# Shaping a minibinder for a fungal P-loop hydrolase

The target is a P-loop containing nucleoside triphosphate hydrolase protein from Leotiomyceta, possibly a single domain of it: MSISNKLFIQMSAQSIDAVIINYDLIKSFYLDNDISMDKSPRLAYHLGFAMAEDIIKQGRNILFDSMCQYNYVLETGMALAEKYGLDYRYIECRVEDIDLLDQRLKHRASLRSQPTGVNCPPPDLANADDFGTRFKTWIENPLRPLTINTIVVDSTASPEKCNDYILQHLRSPSIAQKDRTEHINHDVKLDPGSTGARNGEAINNGGSTVAEIVS

The starting binder has 67 residues: MTDEEIVEKGLDLIEEKAEDEEEAEEIREEIEEAVEEGDYDKAINKADDYAFMKLPVSGNLRYLRYQ

Co-folded model of the target and the binder:
Amino acid sequence: MSISNKLFIQMSAQSIDAVIINYDLIKSFYLDNDISMDKSPRLAYHLGFAMAEDIIKQGRNILFDSMCQYNYVLETGMALAEKYGLDYRYIECRVEDIDLLDQRLKHRASLRSQPTGVNCPPPDLANADDFGTRFKTWIENPLRPLTINTIVVDSTASPEKCNDYILQHLRSPSIAQKDRTEHINHDVKLDPGSTGARNGEAINNGGSTVAEIVS
Amino acid sequence: MTDEEIVEKGLDLIEEKAEDEEEAEEIREEIEEAVEEGDYDKAINKADDYAFMKLPVSGNLRYLRYQ
């Protein structure tokens, strides 16, 4: 039985009451509707972040699930968190064993936008020459934010252990946020009534979170 | 590829593919300014973000460092 990142990502989203924005679902929707691979990534991120902002306005946390390869994605996620006064977190899922990764990709129900193995490019990828080398380079050289800690998860552990590890690190403040200047204690009156807990005790630790998870 | 070669490739791509000349000139100036500051990460990121946002291309310039 194969265990995928999808399982612990869903557990983590449930634990922090977050809505998952699934980049590959959006991208595959575009591909299925005649938007080529040279446009679908940009459109998928634009729609994903537009949806994320709308959901933030509804008082929910966001877990943005993508293979973050562009600085634009990092900066847009951080800017969104800053715009609404939210905590921004960055989670990187790693599999060091390339053979295990290959088996996981081959056994999952892959979306059209996703590879089906470490040497098996998605069908719409133009110029798929040397895909295996490129894919390995991407995995080995992930993009990371410069100003906050990256939570690095060994995704070969059980889903329960991955989830526990993520939650433990989400409870710790980021070093940049902890060391940030002037705990400016303006006389800002927060209106707690807007947090609206509907299903018993809300998991409300005084803020909403935008997390990007790179699987 | 060296950082200098990656920036040159990015600038060539912008010259070849950009549809808005005024916008393209602005991004070229920003990239060149970053290079003058010696900040090749910034220059490459600006070229990559512009290509991703504005050009009909695929790929990612920053990964050329690892070839």

The binder's third helix lies against the target's P41, R42, Y45, H46 and Y70 to Y72. A loop then passes the target's Q69, and the fourth helix meets T137, W138, N141 and L143. All structures and binding effects here come from calculation, with no experiment behind them.

Swaps always change binder residues, and the residues they contact are the target's. Each variant is made from and compared with the current lead, the best design so far.

## The loop and the outer helices

Problem: What does S58->E do in the binder's loop?

Solution: The predicted effect is positive, and the variant becomes the current lead. S58 has no lasting contact, whereas E58 rests against A126 and hydrogen-bonds to the backbone of A126 and N127. Its greater reach probably helps.

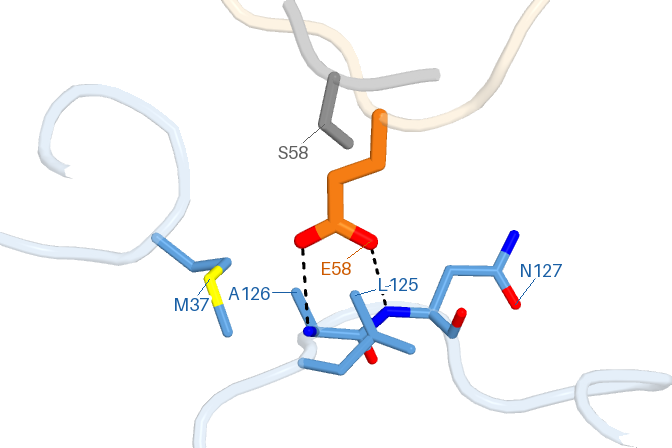
S58->E near the target's M37, A126 and N127, with the old side chain gray, the new one orange and the target blue. In every panel, a dashed line is a polar contact in that particular model; the discussion ignores those that don't recur across predictions.

Problem: How does R62->Y fare in the fourth helix?

Solution: It scores below the current lead and is dropped. Both side chains lie against L143, so this contact does not explain the loss. Arginine's charge or flexibility may matter.

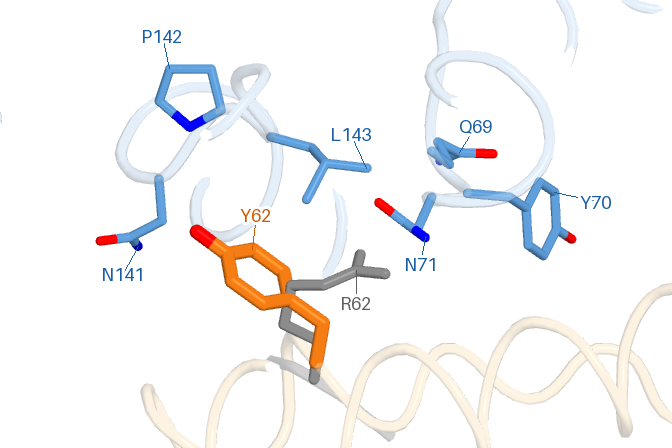
R62->Y beside the target's Q69, N141 and L143.

Problem: What follows from E22->D in the second helix?

Solution: The swap is predicted to be tolerated, with no real gain, and E22 stays. Both residues are acidic, and neither keeps contact with the target.

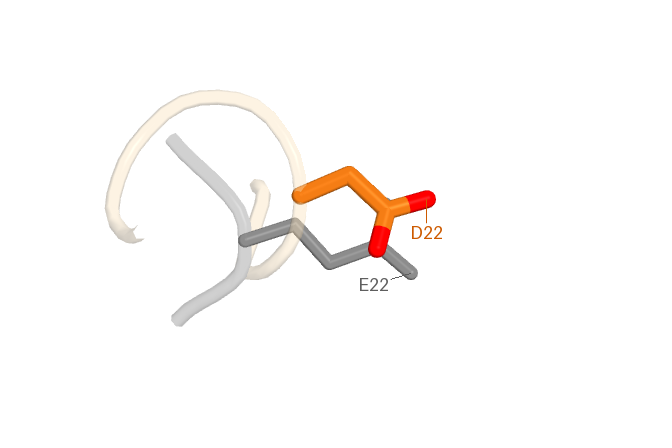
E22->D, with no target residue near enough to draw.

## The third helix and its neighbors

Problem: What happens with N45->V + D48->A + G59->S + Y66->R, spanning the third helix, loop and fourth helix?

Solution: The calculation strongly disfavors the set, which is discarded. In the current lead, N45 meets N71, D48 grazes Y70, the G59 backbone hydrogen-bonds to Y70, and Y66 lies on T137 and N141. The variant cannot be placed reliably, and no single swap can be blamed.

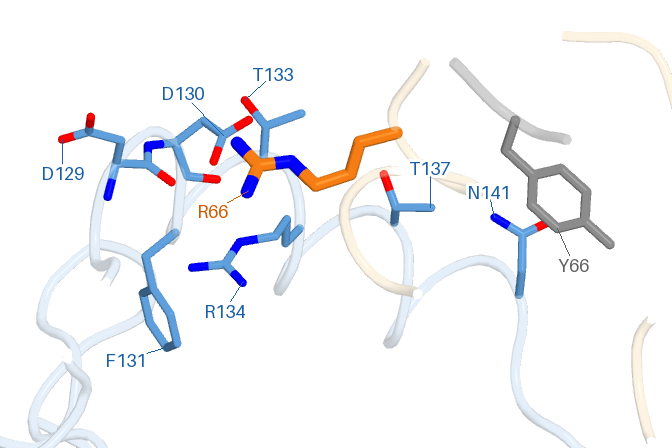
Y66->R laid onto the earlier pose, near the target's R134, T137 and N141.

Problem: And D48->L + F52->Y + M53->W + N60->S, in the third helix and loop?

Solution: This variant is far inferior by the score and is set aside. It alters D48 beside Y70, F52 against P41, Y45 and Y70, M53 against H46 and Y72, and N60, which bonds to the Q69 backbone. Larger rings might crowd the interface, but the binding position is too uncertain to tell.

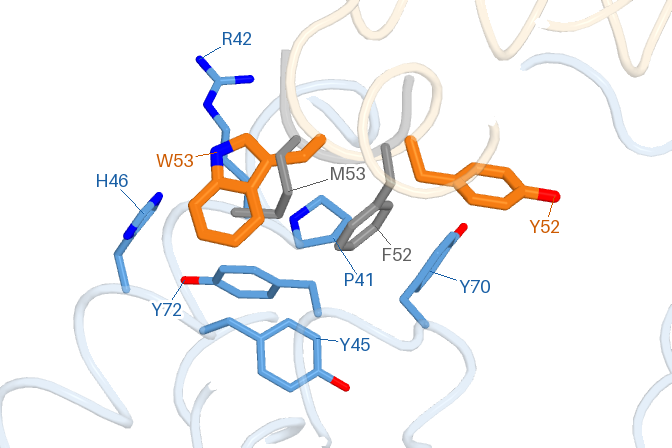
F52->Y + M53->W laid onto the earlier pose, among the target's P41, Y45, H46, Y70 and Y72.

Problem: What does Y63->Q change in the fourth helix?

Solution: It scores about level with the current lead, so Y63 remains. Tyrosine touches T137 and W138, while glutamine keeps only W138. The ring appears dispensable here.

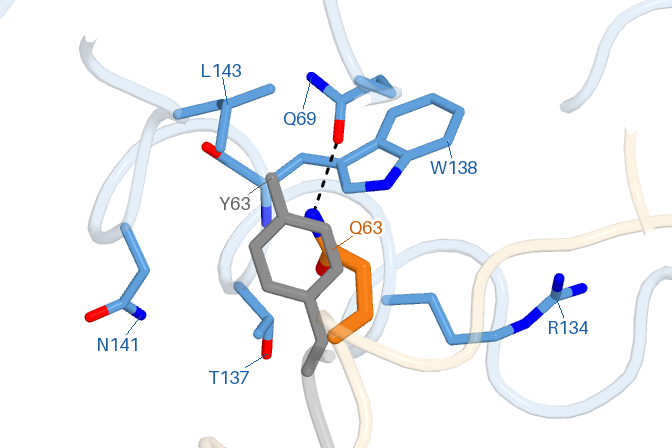
Y63->Q facing the target's T137 and W138.

Problem: Back in the loop, what is the effect of E58->A?

Solution: The predicted effect is negative, and E58 is retained. Alanine gives up the bonds to A126 and N127 and merely brushes R134. As with serine, a short side chain seems to offer less.

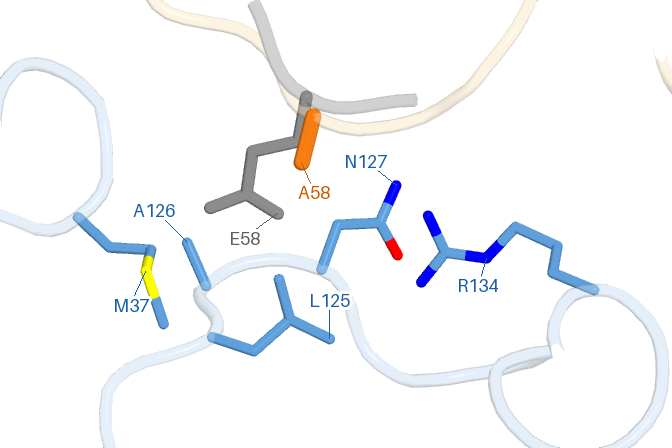
E58->A near the target's A126, N127 and R134.

Problem: How does the loop respond to P56->G?

Solution: The calculation favors it, making this the current lead. Proline skims D38, and glycine skims D38 and R42, while E58 loses its hold on A126 and N127. These contacts do not account for the gain, though a more flexible backbone might.

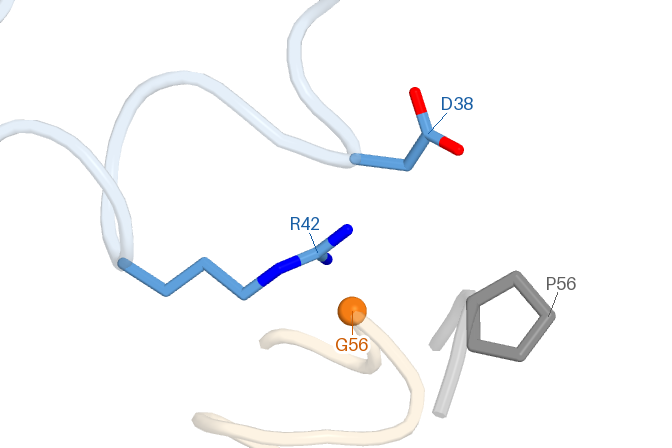
P56->G beside the target's D38 and R42.

Problem: What comes of F52->V in the third helix?

Solution: It is predicted to be severely damaging and is rejected. Phenylalanine spans P41, R42, Y45 and Y70, but valine reaches only Y70. M53 shifts from H46 toward Y45 and Y70, and D48 and G59 lose Y70. Valine probably underfills the space.

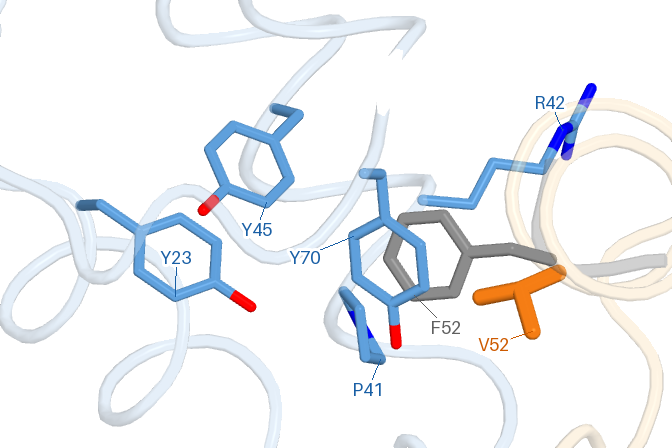
F52->V among the target's P41, R42, Y45 and Y70.

## The loop and the face of the third helix

Problem: What does N60->K do in the loop?

Solution: It scores above the current lead and replaces it. Asparagine bonds to the Q69 backbone and touches Y70. Lysine hydrogen-bonds to Q69 and lies along Q69, Y70 and W138, suggesting that length helps. Nearby, E58 gains contact with P41 and a bond to Y70, G59 loses its Y70 bond, and R62 trades the backbone of Q69 for that of N141.

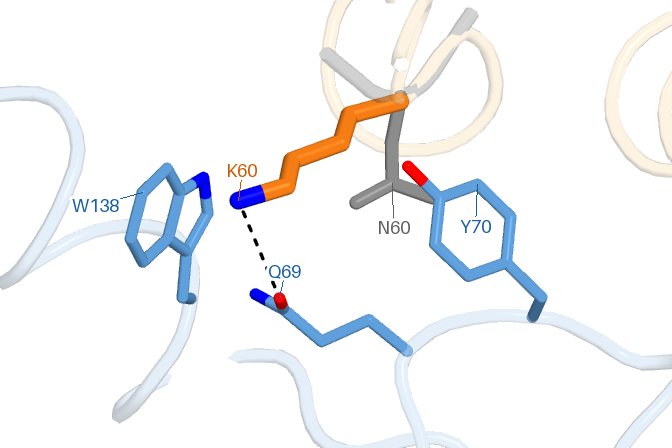
N60->K beside the target's Q69, Y70 and W138.

Problem: What about G10->A + A51->L + K54->E + K60->R, in the first helix, third helix and loop?

Solution: The combination is predicted to be advantageous, and all four swaps enter the current lead. Positions 10 and 51 make no sustained target contact before or after, though alanine generally suits a helix better than glycine. Unlike K54, E54 bonds to R42 through its own backbone. R60 keeps Q69 and W138, leaves Y70 and approaches the similarly charged R134, while E58 loses its Y70 bond. The credit cannot be divided among the swaps.

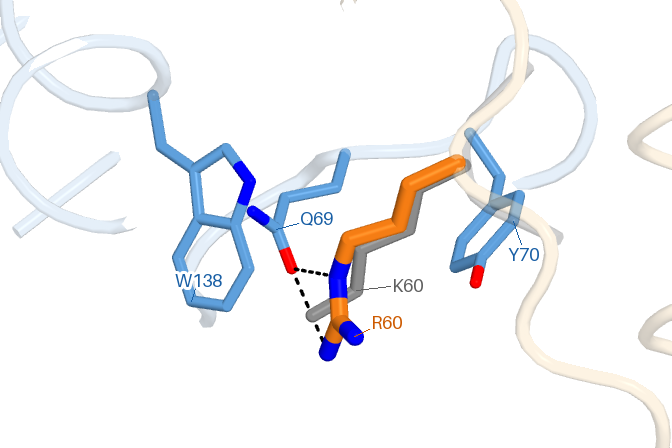
K60->R beside the target's Q69, Y70 and W138.

Problem: How does D48->F + F52->L + E58->I + Y66->L fare, from the third helix through to the fourth?

Solution: It scores far below the current lead and is not kept. The swaps involve D48 against Y70, the broadly engaged F52 ring, E58 against P41, and Y66 against T137 and N141. No dependable binding position emerges, so their separate effects are unknown.

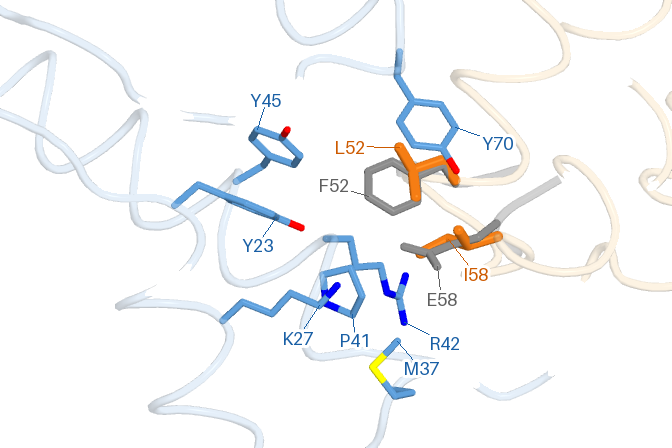
F52->L + E58->I laid onto the earlier pose, near the target's M37, P41, R42, Y45 and Y70.

## Along the third helix

Problem: What is the effect of F52->W?

Solution: The predicted effect is strongly negative, so F52 stays. Tryptophan meets the same P41, R42, Y45 and Y70, while E58 leaves P41 and R60 gains Y70. The contacts say little about so large a loss. With valine also failing, a close fit to phenylalanine's shape seems likely.

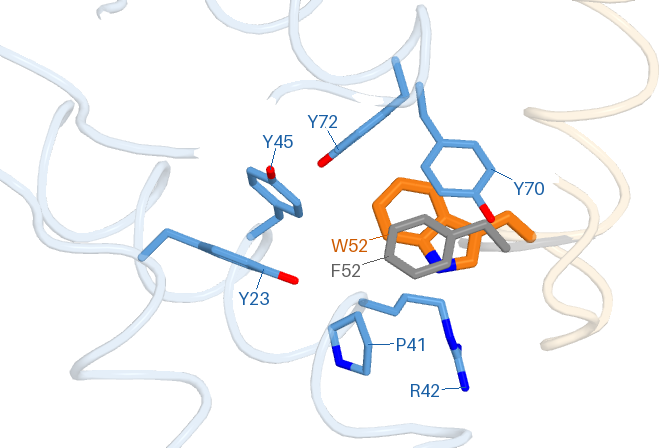
F52->W among the target's P41, R42, Y45 and Y70.

Problem: What happens when D48->K reverses a charge?

Solution: The swap is heavily disfavored by the calculation and is discarded. Aspartate rests against Y70, but with lysine the model finds no convincing arrangement. Either length or charge could be responsible.

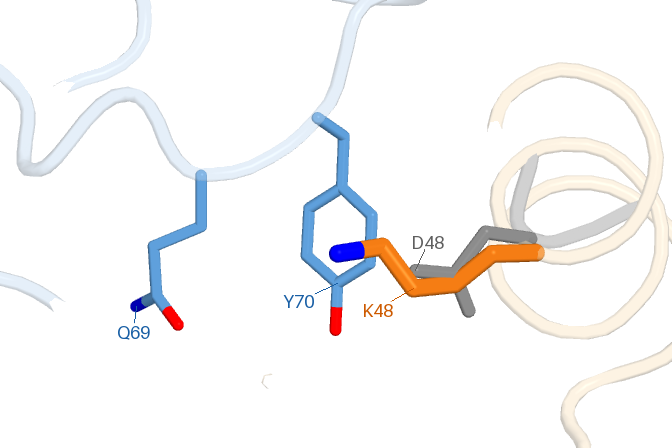
D48->K near the target's Q69 and Y70.

Problem: How does E54->S compare?

Solution: It is inferior by the score, and E54 remains. The backbone bond to R42 gives way to a faint touch. Serine has the same backbone atoms, so glutamate may help indirectly, by supporting the helix or attracting the positive R42.

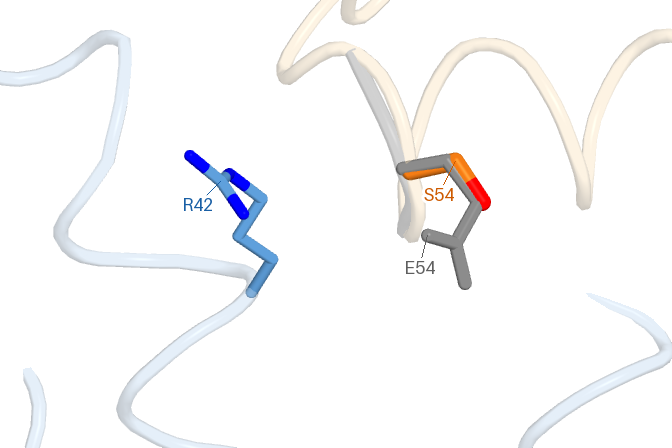
E54->S beside the target's R42.

Problem: What does D49->L do?

Solution: It is predicted to be very damaging, and D49 is kept. Aspartate nestles against N71 and Y72 and hydrogen-bonds to their backbone, despite the like charge of nearby E75. Leucine's side chain cannot form such bonds, which may be why the variant has no trustworthy placement.

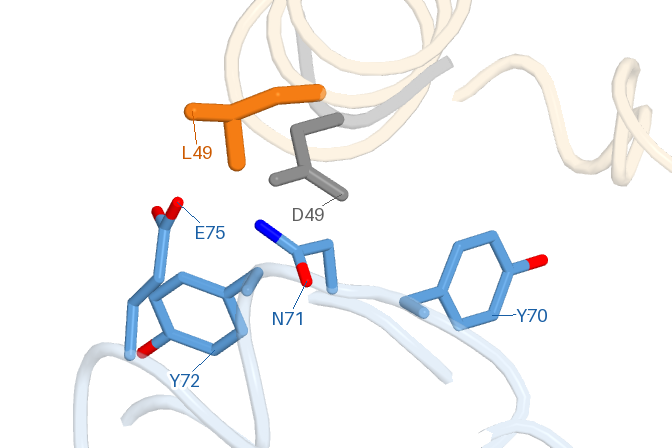
D49->L near the target's N71, Y72 and E75.

Problem: What about D48->E, which lengthens the side chain at the same charge?

Solution: It scores well below the current lead and is dropped. Glutamate still touches Y70. R60 moves from R134 toward Y70 and Y66 bonds to N141, but E58 loses P41 and R62 loses its N141 bond. Together with the lysine result, this suggests that negative charge is not enough and the side chain must be short.

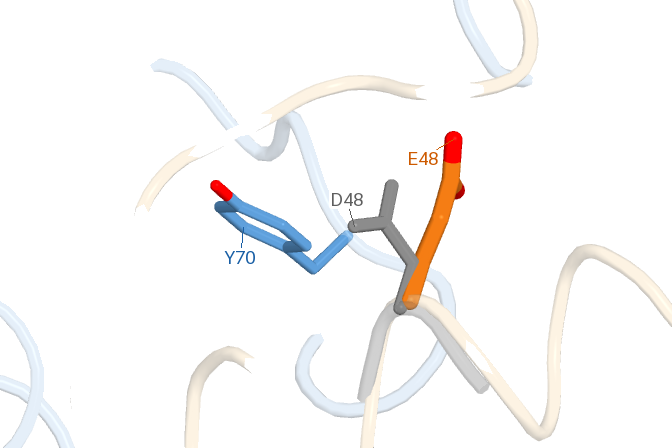
D48->E beside the target's Y70.

Problem: What results from N45->Y?

Solution: The variant is far inferior by the score, so N45 stays. Tyrosine keeps asparagine's contact with N71 and adds L143, while R60 gains Y70. These additions do not explain the drop, though the ring may be too bulky.

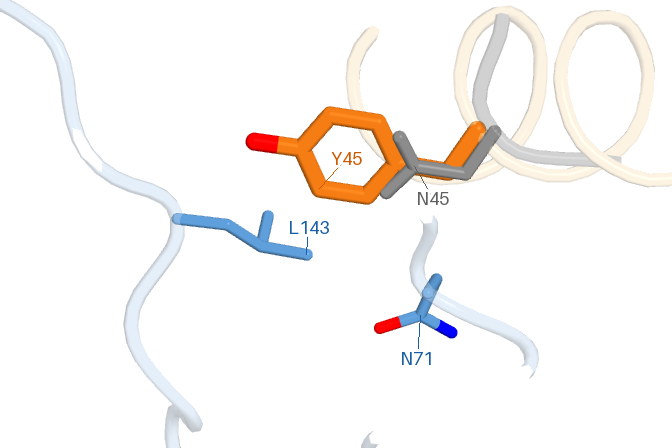
N45->Y near the target's N71 and L143.

## What the target wants

The best design carries G10->A + A51->L + K54->E + P56->G + S58->E + N60->R. It scores far above the start, with a confidently predicted interface: MTDEEIVEKALDLIEEKAEDEEEAEEIREEIEEAVEEGDYDKAINKADDYLFMELGVEGRLRYLRYQ

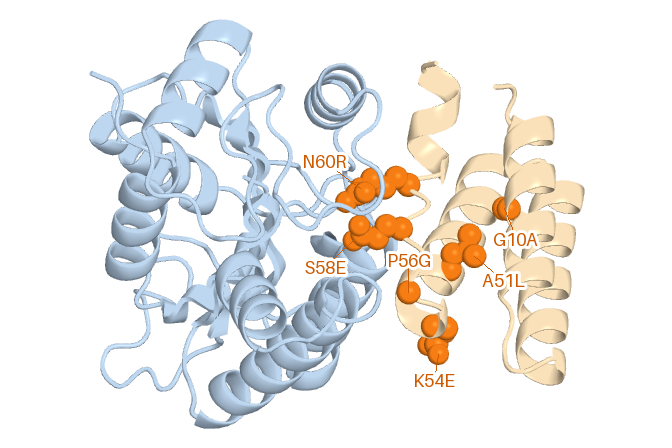
The final complex, with the target pale blue, the binder pale orange and side chains that differ from the start as orange spheres.

The predictions favor a precisely fitted third helix. The binder's F52 supplies a ring for the target's P41, R42, Y45 and Y70. Short polar residues suit the binder's positions 45, 48 and 49: asparagine against N71, aspartate against Y70, and aspartate bonding to the N71 and Y72 backbone. The binder's M53 covers R42, H46 and Y72, though it is never varied alone.

Around this core, the calculation prefers glutamate at binder positions 54 and 58, glycine at 56, and a long basic side chain at 60 reaching the target's Q69 and W138. In the fourth helix, arginine outperforms tyrosine at 62, position 63 tolerates glutamine, and Y66 lies on the target's T137 and N141 without a test of its own.

The predictions argue most strongly against shrinking or enlarging F52, lengthening D48, making D49 hydrophobic or putting a bulky ring at binder position 45.